Mutations at the interface of a nanobody designed against FN0909

Our target is the MPN domain of the UPF0758 protein FN0909 from Fusobacterium nucleatum subsp. nucleatum: KISNKDILLKYLRNKIGYEEIEKFYVIYLSSSNEVIEFEENSVGTLDRSSVYPREIYKKVINLNAKSIILAHNHPSDNITPSKSDIELTNEIAKGLKNFGALLIEHIIITKNSYFSFLEEGLI

Our starting binder is a nanobody of 121 residues: EVQLVESGGGLVKPGGSLRLSCAASGFTVSRASMAWFRQAPGKEREFVSAISSRLRIYYVDSVKGRFTISRDNAKNSLYLQMNSLRAEDTAVYYCAATIPVEGTIWLTKYWGQGTLVTVSS

Backbone model:
């Protein structure tokens, strides 16, 4: 059960904070904020990575998830979201509403730091 | 009680300018992450710009260089200066505040009523 920011950050840092390549992950949550599934949802390499929002929407429907958290790591320890990070986050947030689901957070995690889209007002 | 009241919307020609204001009450804007979102007719609400409680400033790429977010702590207000307006900027613009709630991953988000911006010849 993910019930606060510190628990989420500890979970993410342990799971992906030390990855040597950039990977994109989705946490699917029940209506009681229990993790239904934690999965990598990126296709490609370090120099080209693709995230397919349609695949996320399919999982939301299939898992009957009520909310999701997006996360990805930056091996460089740089927490600044890219232009693409902001645009993708907006796209996914808008699309989830069509399925009665909510994007509650997007975390960029590094071994030493983090960036929260929610804390910074981007979602 | 928390309130956000937007003003400054209106009709403007392409290339023109508008300045949106958001008066906040019930909390101190300097302790919140403040943002502008917009909703075009028939579309979902989307992020435009934010100024975080840590004073970091963000813009969606489509408005960079044209829009400037700012706040005035003395007036407890948030602003969006919009220059070089385009038809695609037509939307209801909403002021939003994100205030941390201790002990949860859900922050409390407050929304204003919105102010309409129409960019048309």
């Amino acid at each position: 059960k993910i019930s606060n920011k510190d628990i989420l950050l500890k979970y993410l840092r342990n799971k992906i904070g030390y990855e040597e390549i950039e990977k994109f992950y989705v946490i699917y949550l029940s209506s009681s904020n229990e993790v239904i599934e934690f999965e990598e949802n990126s296709v490609g390499t370090l120099d080209r990575s693709s995230v397919y929002p349609r695949e996320i929407y399919k999982k939301v429907i299939n898992l009957n998830a009520k909310s999701i958290i997006l996360a990805h790591n930056h091996p460089s320890d740089n927490i600044t979201p890219s232009k693409s990070d902001i645009e993708l986050t907006n796209e996914i947030a808008k699309g989830l509403k069509n399925f009665g689901a909510l994007l509650i957070e997007h975390i960029i995690i590094t071994k030493n730091s983090y960036f929260s889209f929610l804390e910074e007002g981007l979602i | 009680e928390v309130q956000l009241v937007e003003s400054g919307g209106g009709l403007v020609k392409p290339g023109g300018s508008l300045r949106l204001s958001c008066a906040a009450s019930g909390f101190t804007v300097s302790r919140a992450s403040m943002a502008w979102f917009r909703q075009a007719p028939g579309k979902e609400r989307e992020f435009v710009s934010a100024i975080s409680s840590r004073l970091r400033i963000y813009y969606v790429d489509s408005v960079k260089g044209r829009f400037t977010i700012s706040r005035d702590n003395a007036k407890n207000s948030l602003y969006l200066q919009m220059n070089s307006l385009r038809a695609e900027d037509t939307a209801v613009y909403y002021c939003a505040a994100t205030i941390p709630v201790e002990g949860t991953i859900w922050l409390t988000k407050y929304w204003g009523q919105g102010t309409l911006v129409t960019v048309s010849s």

The site centres on the target's C-terminal end, where helical L118, E119 and E120 lead into a loop of G121, L122 and I123. Nearby lie F115 on a strand, a helix carrying K83, I86, K94 and K97, and the N-terminal residues N4, K5 and D6. The nanobody's CDR loops gather around the C-terminal stretch, while its framework meets the lysine-bearing helix and the tip of the tail. Both chains are numbered sequentially, without an antibody numbering scheme.

However plausible they look, all the structures and binding effects here are computed predictions, not measurements. Each candidate is made from, and compared with, the best design so far, which we call the working design.

1. We begin with A35L in CDR1, where the alanine just grazes target G121. Our model suggests that this mutation greatly hinders recognition of the target. No reliable bound arrangement emerges, perhaps because there is too little room for leucine so near the target's backbone. We keep the starting design.

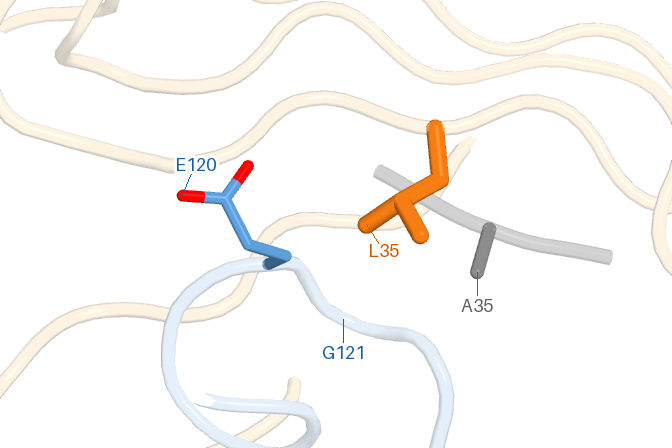
A35L is shown beside target E120 and G121, with the old side chain gray, the new one orange and the target's residues blue. These views use one predicted model apiece and draw its polar contacts as dashes; the text counts only contacts that most of the models share.

2. Next is S33Y+A35L, both in CDR1. S33 hydrogen-bonds to the backbone of target E119 and rests against E120, while A35 lies by target G121. For binding, the pair is predicted to be very harmful, and we set it aside. The binder cannot be placed with confidence. Since A35L does that alone, we cannot tell what the tyrosine adds.

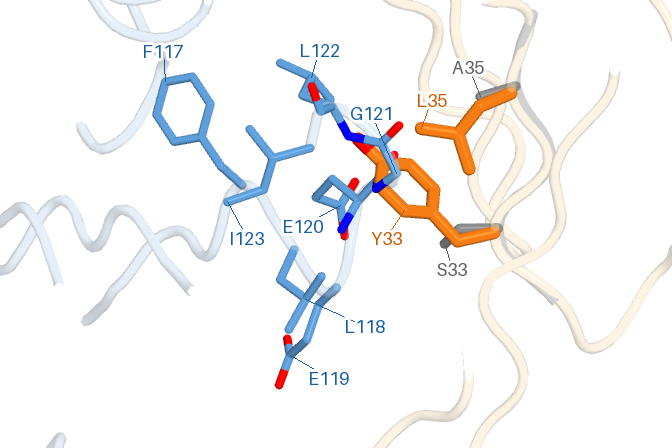
S33Y+A35L is laid onto the earlier design's pose, alongside target residues F117 to I123.

3. I105S changes a CDR3 isoleucine that lies against target N4 and K5. The mutant is expected to bind more avidly than the working design, and takes its place. Serine only brushes target N4, K5 and D6. This patch is polar and charged, so a small polar side chain probably suits it better than a hydrophobic one that screens it from water.

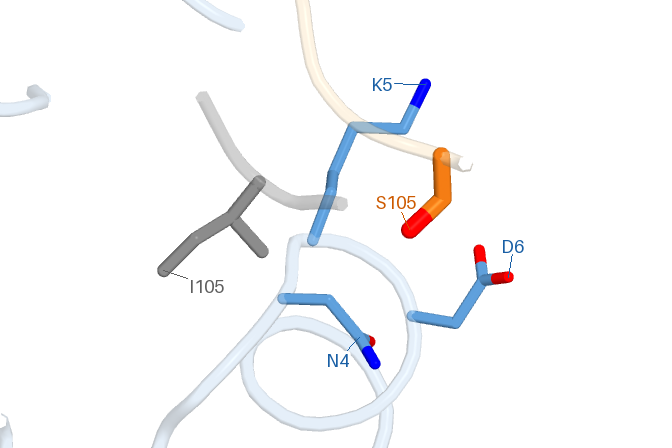
I105S is shown near target N4, K5 and D6, with the old binder laid onto the new pose.

4. Y58R+Y59R replaces two CDR2 tyrosines. Y58 sits against target P81, F115, E120 and L122 and hydrogen-bonds to E120, whereas Y59 scarcely reaches target I86. As long as this pair is included, the binder is predicted to fall far short of the working design, so both tyrosines stay. There is no dependable model of this complex. Putting a charge on the largely hydrophobic surface under position 58 is a likely cause, though the two mutations are not separated.

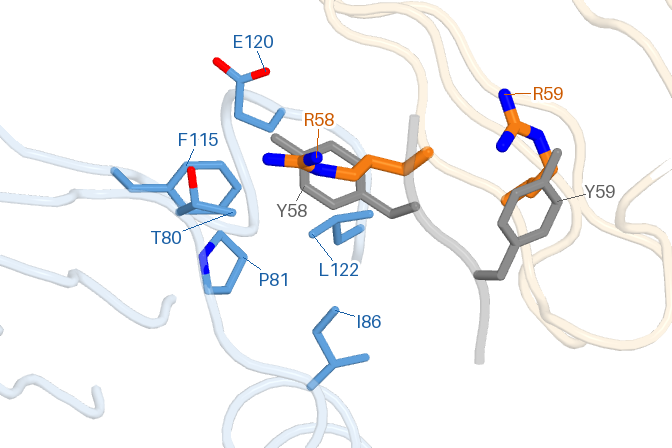
Y58R+Y59R is shown with target P81, I86, F115, E120 and L122.

5. A50P alters a CDR2 alanine in light contact with target E120, G121 and L122. The predicted direction for binding is steeply downward, and we keep alanine. Proline presses on target G121 and L122. Elsewhere, binder E46 loses its salt bridge and packing with target K94, while binder E44 trades packing for a salt bridge with target K97. Proline's rigid ring and missing amide hydrogen may distort the backbone enough to shift the framework.

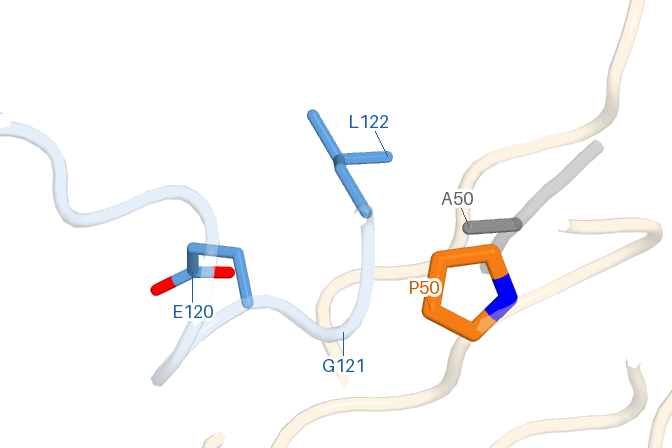
A50P is shown next to target E120, G121 and L122.

6. S33Y+K109Q changes two residues that hydrogen-bond to the target's backbone: S33 at target E119, and K109 of CDR3 at target I123, which it also leans on. With these in place, the modelled binder badly underperforms the working design, and neither is kept. No convincing pose is found. Backbone hydrogen bonds need close, precise spacing, which a bulky tyrosine could prevent, but the glutamine may share the blame.

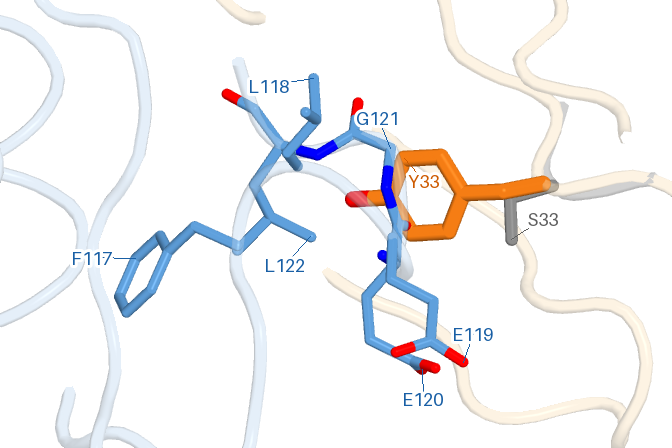
S33Y is laid onto the earlier design's pose, near target residues F117 to L122.

7. R56F+Y58T takes us back to CDR2. R56 skims target I79, F115 and E120, and Y58 covers target P81, F115, E120 and L122. Our model suggests that the pair hinders recognition, so the working design stands. F56 settles against target I79 and F115, and T58 against I86 and L122. Binder R54 gains a hydrogen bond to the backbone of target Y114, while binder E44 comes away from target K94. The new contacts may not make up for losing the broad ring at 58.

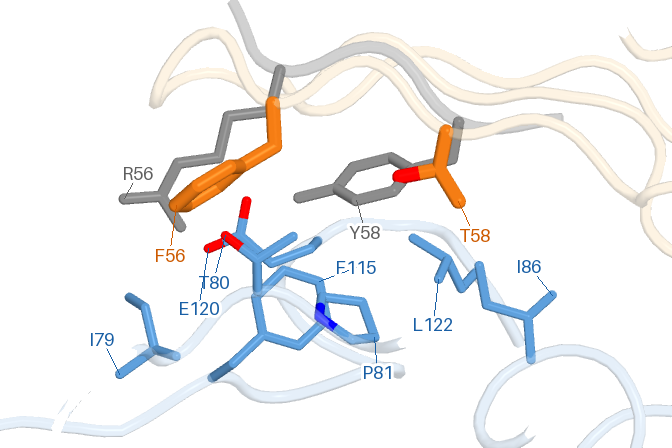
R56F+Y58T is shown among target I79, P81, I86, F115, E120 and L122.

8. S105D+L107Y lies in CDR3, where S105 brushes target N4, K5 and D6, and L107 rests on target L118 and E119. For binding, the pair is predicted to be beneficial, and both mutations join the working design. Y107 lies against target E119 and hydrogen-bonds to it. That bond may outweigh two like-charge approaches, binder D105 to target D6 and binder R45 to target K97, although this candidate cannot assign the gain to either mutation.

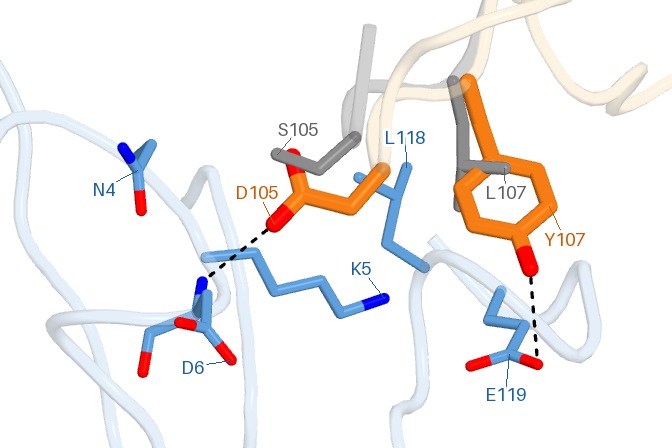
S105D+L107Y is shown with target N4, K5, D6, L118 and E119.

9. R56N+W106T spans CDR2 and CDR3. R56 makes only glancing contact with target I79, F115 and E120, and W106 lies against target N4. The mutant is expected to bind more avidly than the working design, so we carry both mutations forward. N56 hydrogen-bonds to target E120, T106 has no lasting contact, and binder D105 now rests on target K5. The short amide may suit the glutamate, or shedding the tryptophan may let CDR3 settle.

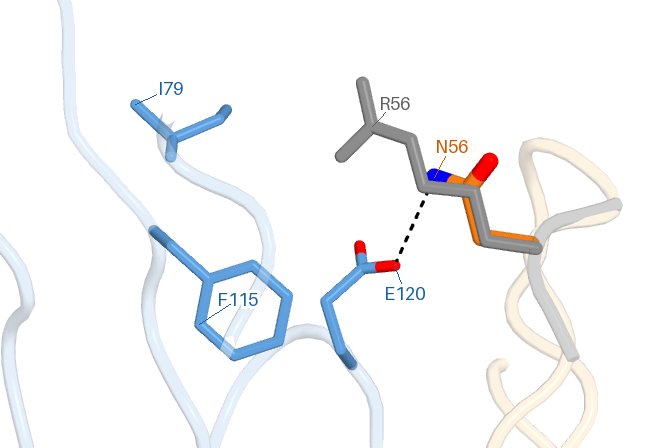
R56N is shown near target I79, F115 and E120.

10. N56R+Y107F replaces two hydrogen-bond donors. N56 bonds to target E120, and Y107 bonds to target E119 while lying across L118 and E119. With this pair included, predicted binding tracks the working design closely, and we leave that design unchanged. R56 hardly meets target I79 and E120, while F107 still covers target E119. Unless opposing effects cancel, neither hydrogen bond seems essential, and the ring at 107 may matter more than its hydroxyl.

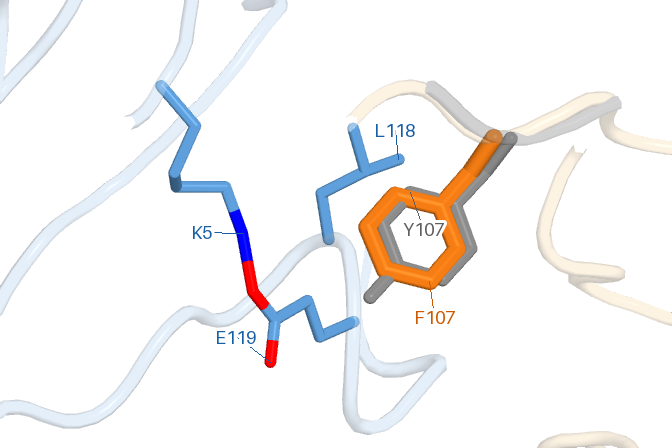
Y107F is shown beside target K5, L118 and E119.

11. T98G removes a CDR3 side chain that only grazes target L118 and G121. Predicted binding heads sharply downward, so threonine stays. Glycine makes no steady contact, and binder Y107 loses its hydrogen bond to target E119. These contacts do not explain so large a drop. Threonine may support the shape of CDR3, which a flexible glycine would loosen.

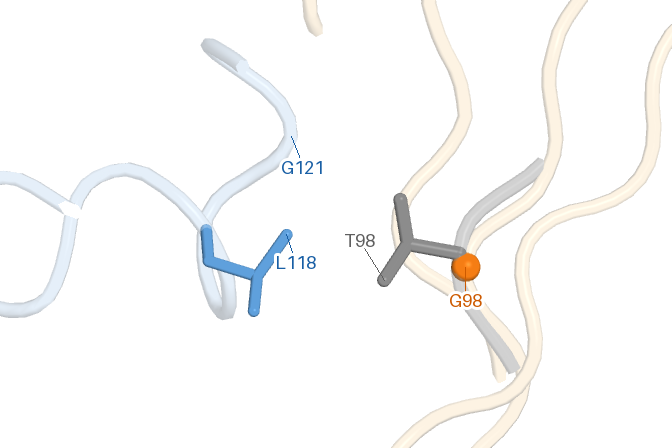
T98G is shown with target L118 and G121.

12. S52T adds a methyl group to a CDR2 serine that sits against target E120 and hydrogen-bonds to it. With S52T in place, the modelled binder underperforms the working design, and we retain serine. Threonine still touches target E120, but that glutamate loses its hydrogen bonds from binder positions 52, 56 and 58, along with its packing against binder Y58. One extra methyl seems enough to upset the whole network.

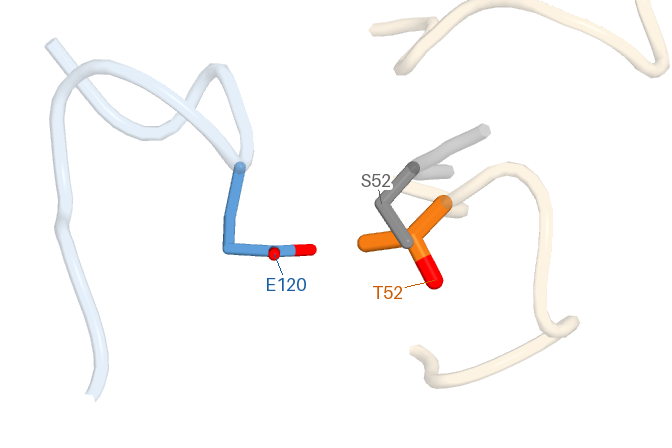
S52T is shown next to target E120.

13. Y107S swaps the CDR3 tyrosine that covers target L118 and E119 and hydrogen-bonds to the latter. Our model suggests that this hinders recognition, so tyrosine stays. Serine has no consistent contact with the target, though binder D105 gains a hydrogen bond to the backbone of target D6. Taken with the phenylalanine candidate, this suggests that position 107 needs enough size to reach the helix and lie against it.

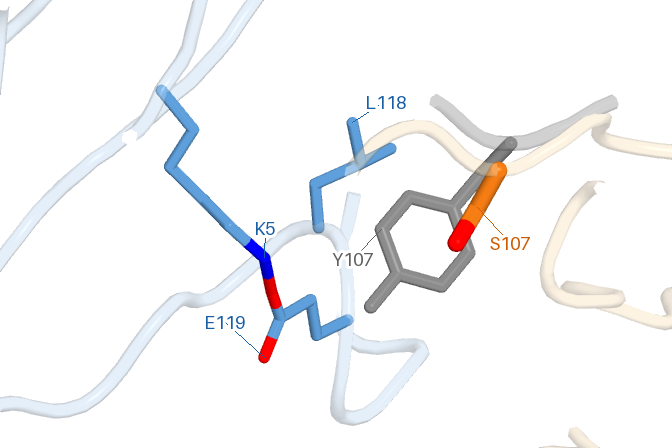
Y107S is shown near target K5, L118 and E119.

14. S33R+S52H changes the CDR1 and CDR2 serines that both touch target E120. S33 hydrogen-bonds to the backbone of target E119, and S52 to target E120 itself. For binding, the pair is computed to be severely harmful, and we drop it. No trustworthy complex results. A positive charge might seem suited to these glutamates, but the larger side chains probably lack room at one or both positions.

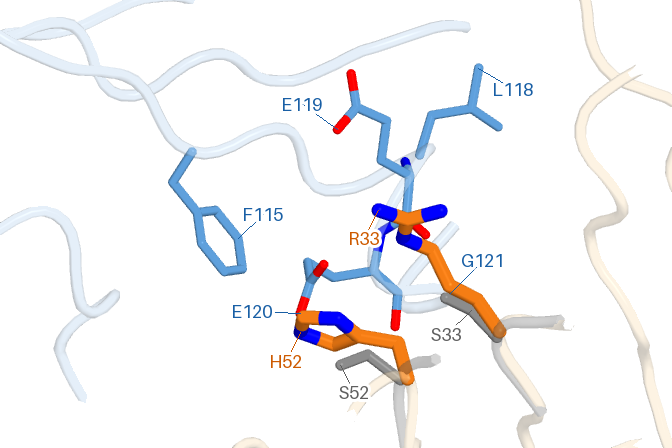
S33R+S52H is laid onto the earlier design's pose, with target F115 and L118 to G121.

15. D105L+Y107K is another CDR3 pair. D105 rests on target K5 and hydrogen-bonds to its backbone, while Y107 engages target L118 and E119. The mutant is expected to bind far less avidly than the working design, and is not kept. L105 spreads over target I2, S3, N4 and K5, and K107 touches target L118 without forming a salt bridge to E119. A hydrophobic residue on the polar patch and the loss of the ring could both contribute.

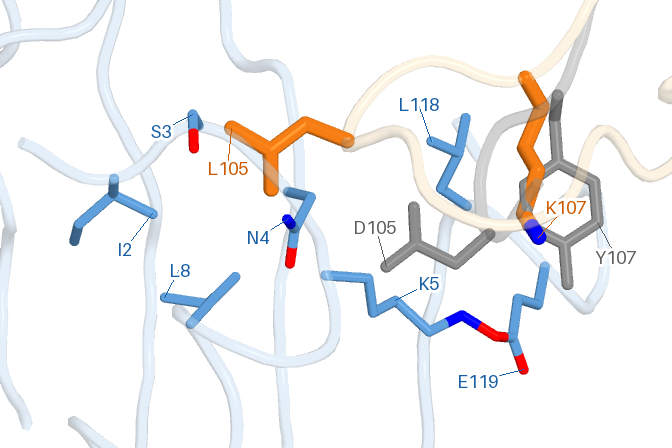
D105L+Y107K is shown with target I2 to K5, L118 and E119, with the old binder laid onto the new pose.

16. R54K+D105S changes a CDR2 arginine that forms a salt bridge with target E120, and the CDR3 aspartate at target K5. As long as both are included, the binder is predicted to stay about level with the working design, which we keep. K54 bridges to target E119 and E120, and S105 still touches target K5. Binder Y107 gains a hydrogen bond to target K5, and binder D61 loses its packing with target E87. Both swaps seem to preserve the useful chemistry, positive at 54 and small and polar at 105.

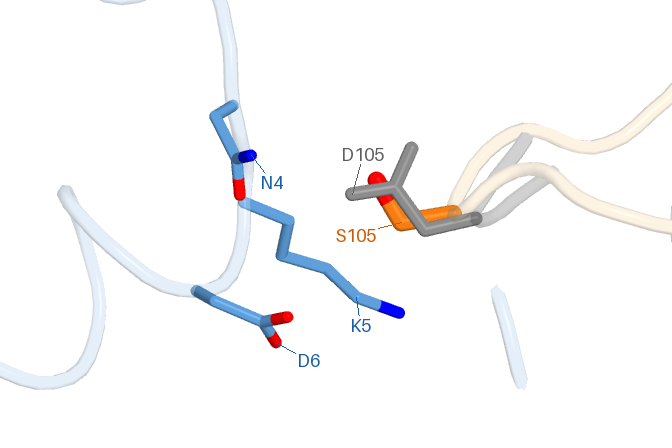
D105S is shown beside target N4, K5 and D6.

17. Y58F removes the hydroxyl from the CDR2 tyrosine that hydrogen-bonds to target E120 and also lies on P81, F115 and L122. Predicted binding shows no clear movement either way, so the working design stands. Phenylalanine gives up the bond but fits against target P81, I86, F115 and L122. The ring's contact with this hydrophobic patch appears to be the main contribution.

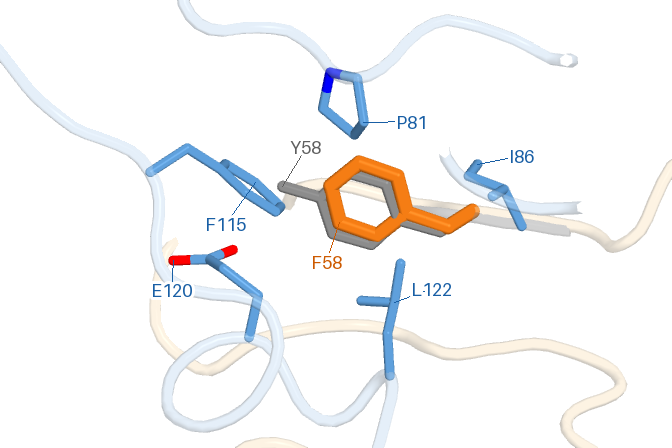
Y58F is shown among target P81, I86, F115, E120 and L122.

18. Y58I puts a branched aliphatic side chain in place of that same tyrosine, over target P81, F115, E120 and L122. With Y58I in place, the modelled binder underperforms the working design, and tyrosine stays. Isoleucine keeps target P81, F115 and L122 but not E120. Binder N56, Y107 and K109 gain contacts with target E120, K5 and G121, respectively, while framework F37, E44 and E46 lose their packing against target I123, K97 and K94. A flat ring may seat the whole binder in a way that hydrophobicity alone does not.

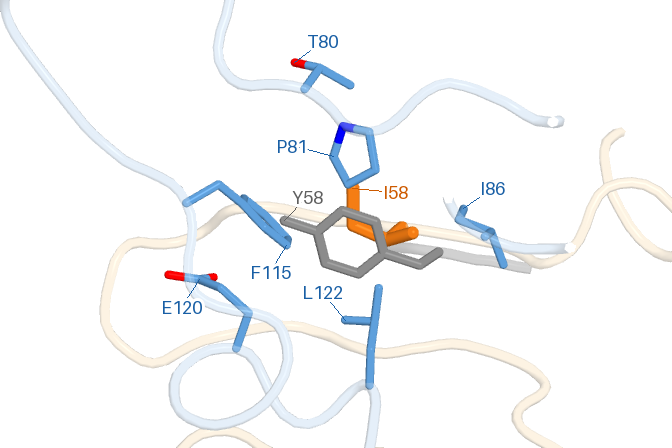
Y58I is shown with target P81, I86, F115, E120 and L122.

The best design is candidate 9, which carries R56N+I105D+W106T+L107Y relative to the start and is predicted to bind far better, in a confidently modelled complex. Its sequence is: EVQLVESGGGLVKPGGSLRLSCAASGFTVSRASMAWFRQAPGKEREFVSAISSRLNIYYVDSVKGRFTISRDNAKNSLYLQMNSLRAEDTAVYYCAATIPVEGTDTYTKYWGQGTLVTVSS

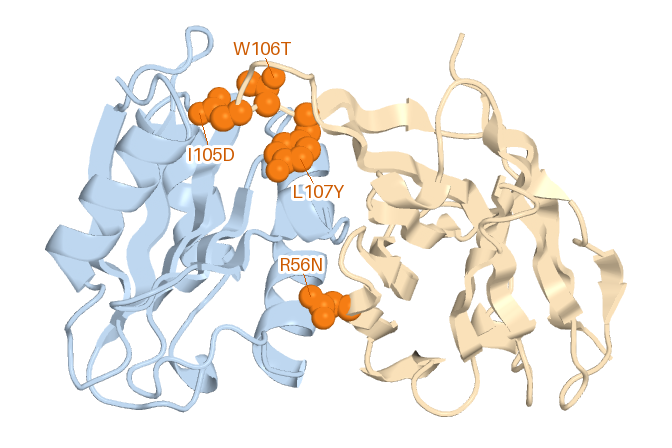
The whole final complex is shown with the target pale blue, the binder pale orange and the side chains that differ from the start as orange spheres.

So what does this target want from a binder? The predictions favor a close polar fit around target E119 and E120, with small serines at binder positions 33 and 52 and a positive residue at 54. Asparagine at 56 adds a hydrogen bond, though it appears dispensable. They favor an aromatic ring, tyrosine or phenylalanine, at 58 over target P81, F115 and L122, and another at 107 against target E119. Facing the target's N-terminus, they prefer serine or aspartate at 105 and need no tryptophan at 106.

The rest of the modelled interface comes from binder K109 and F37 at target I123, binder F47 on target I86 and L122, and the acidic framework residues E44, E46 and D61 along the target's lysine-bearing helix, though none of these is varied alone. The predictions argue against extra bulk at binder positions 35 and 52, and probably 33, and against proline at 50, glycine at 98, a large hydrophobic residue at 105, or giving up either ring. Binder A35, A50 and T98 hardly touch the target, yet the mutation tried at each carries a large predicted cost, so light contact does not mean that a position is free to change.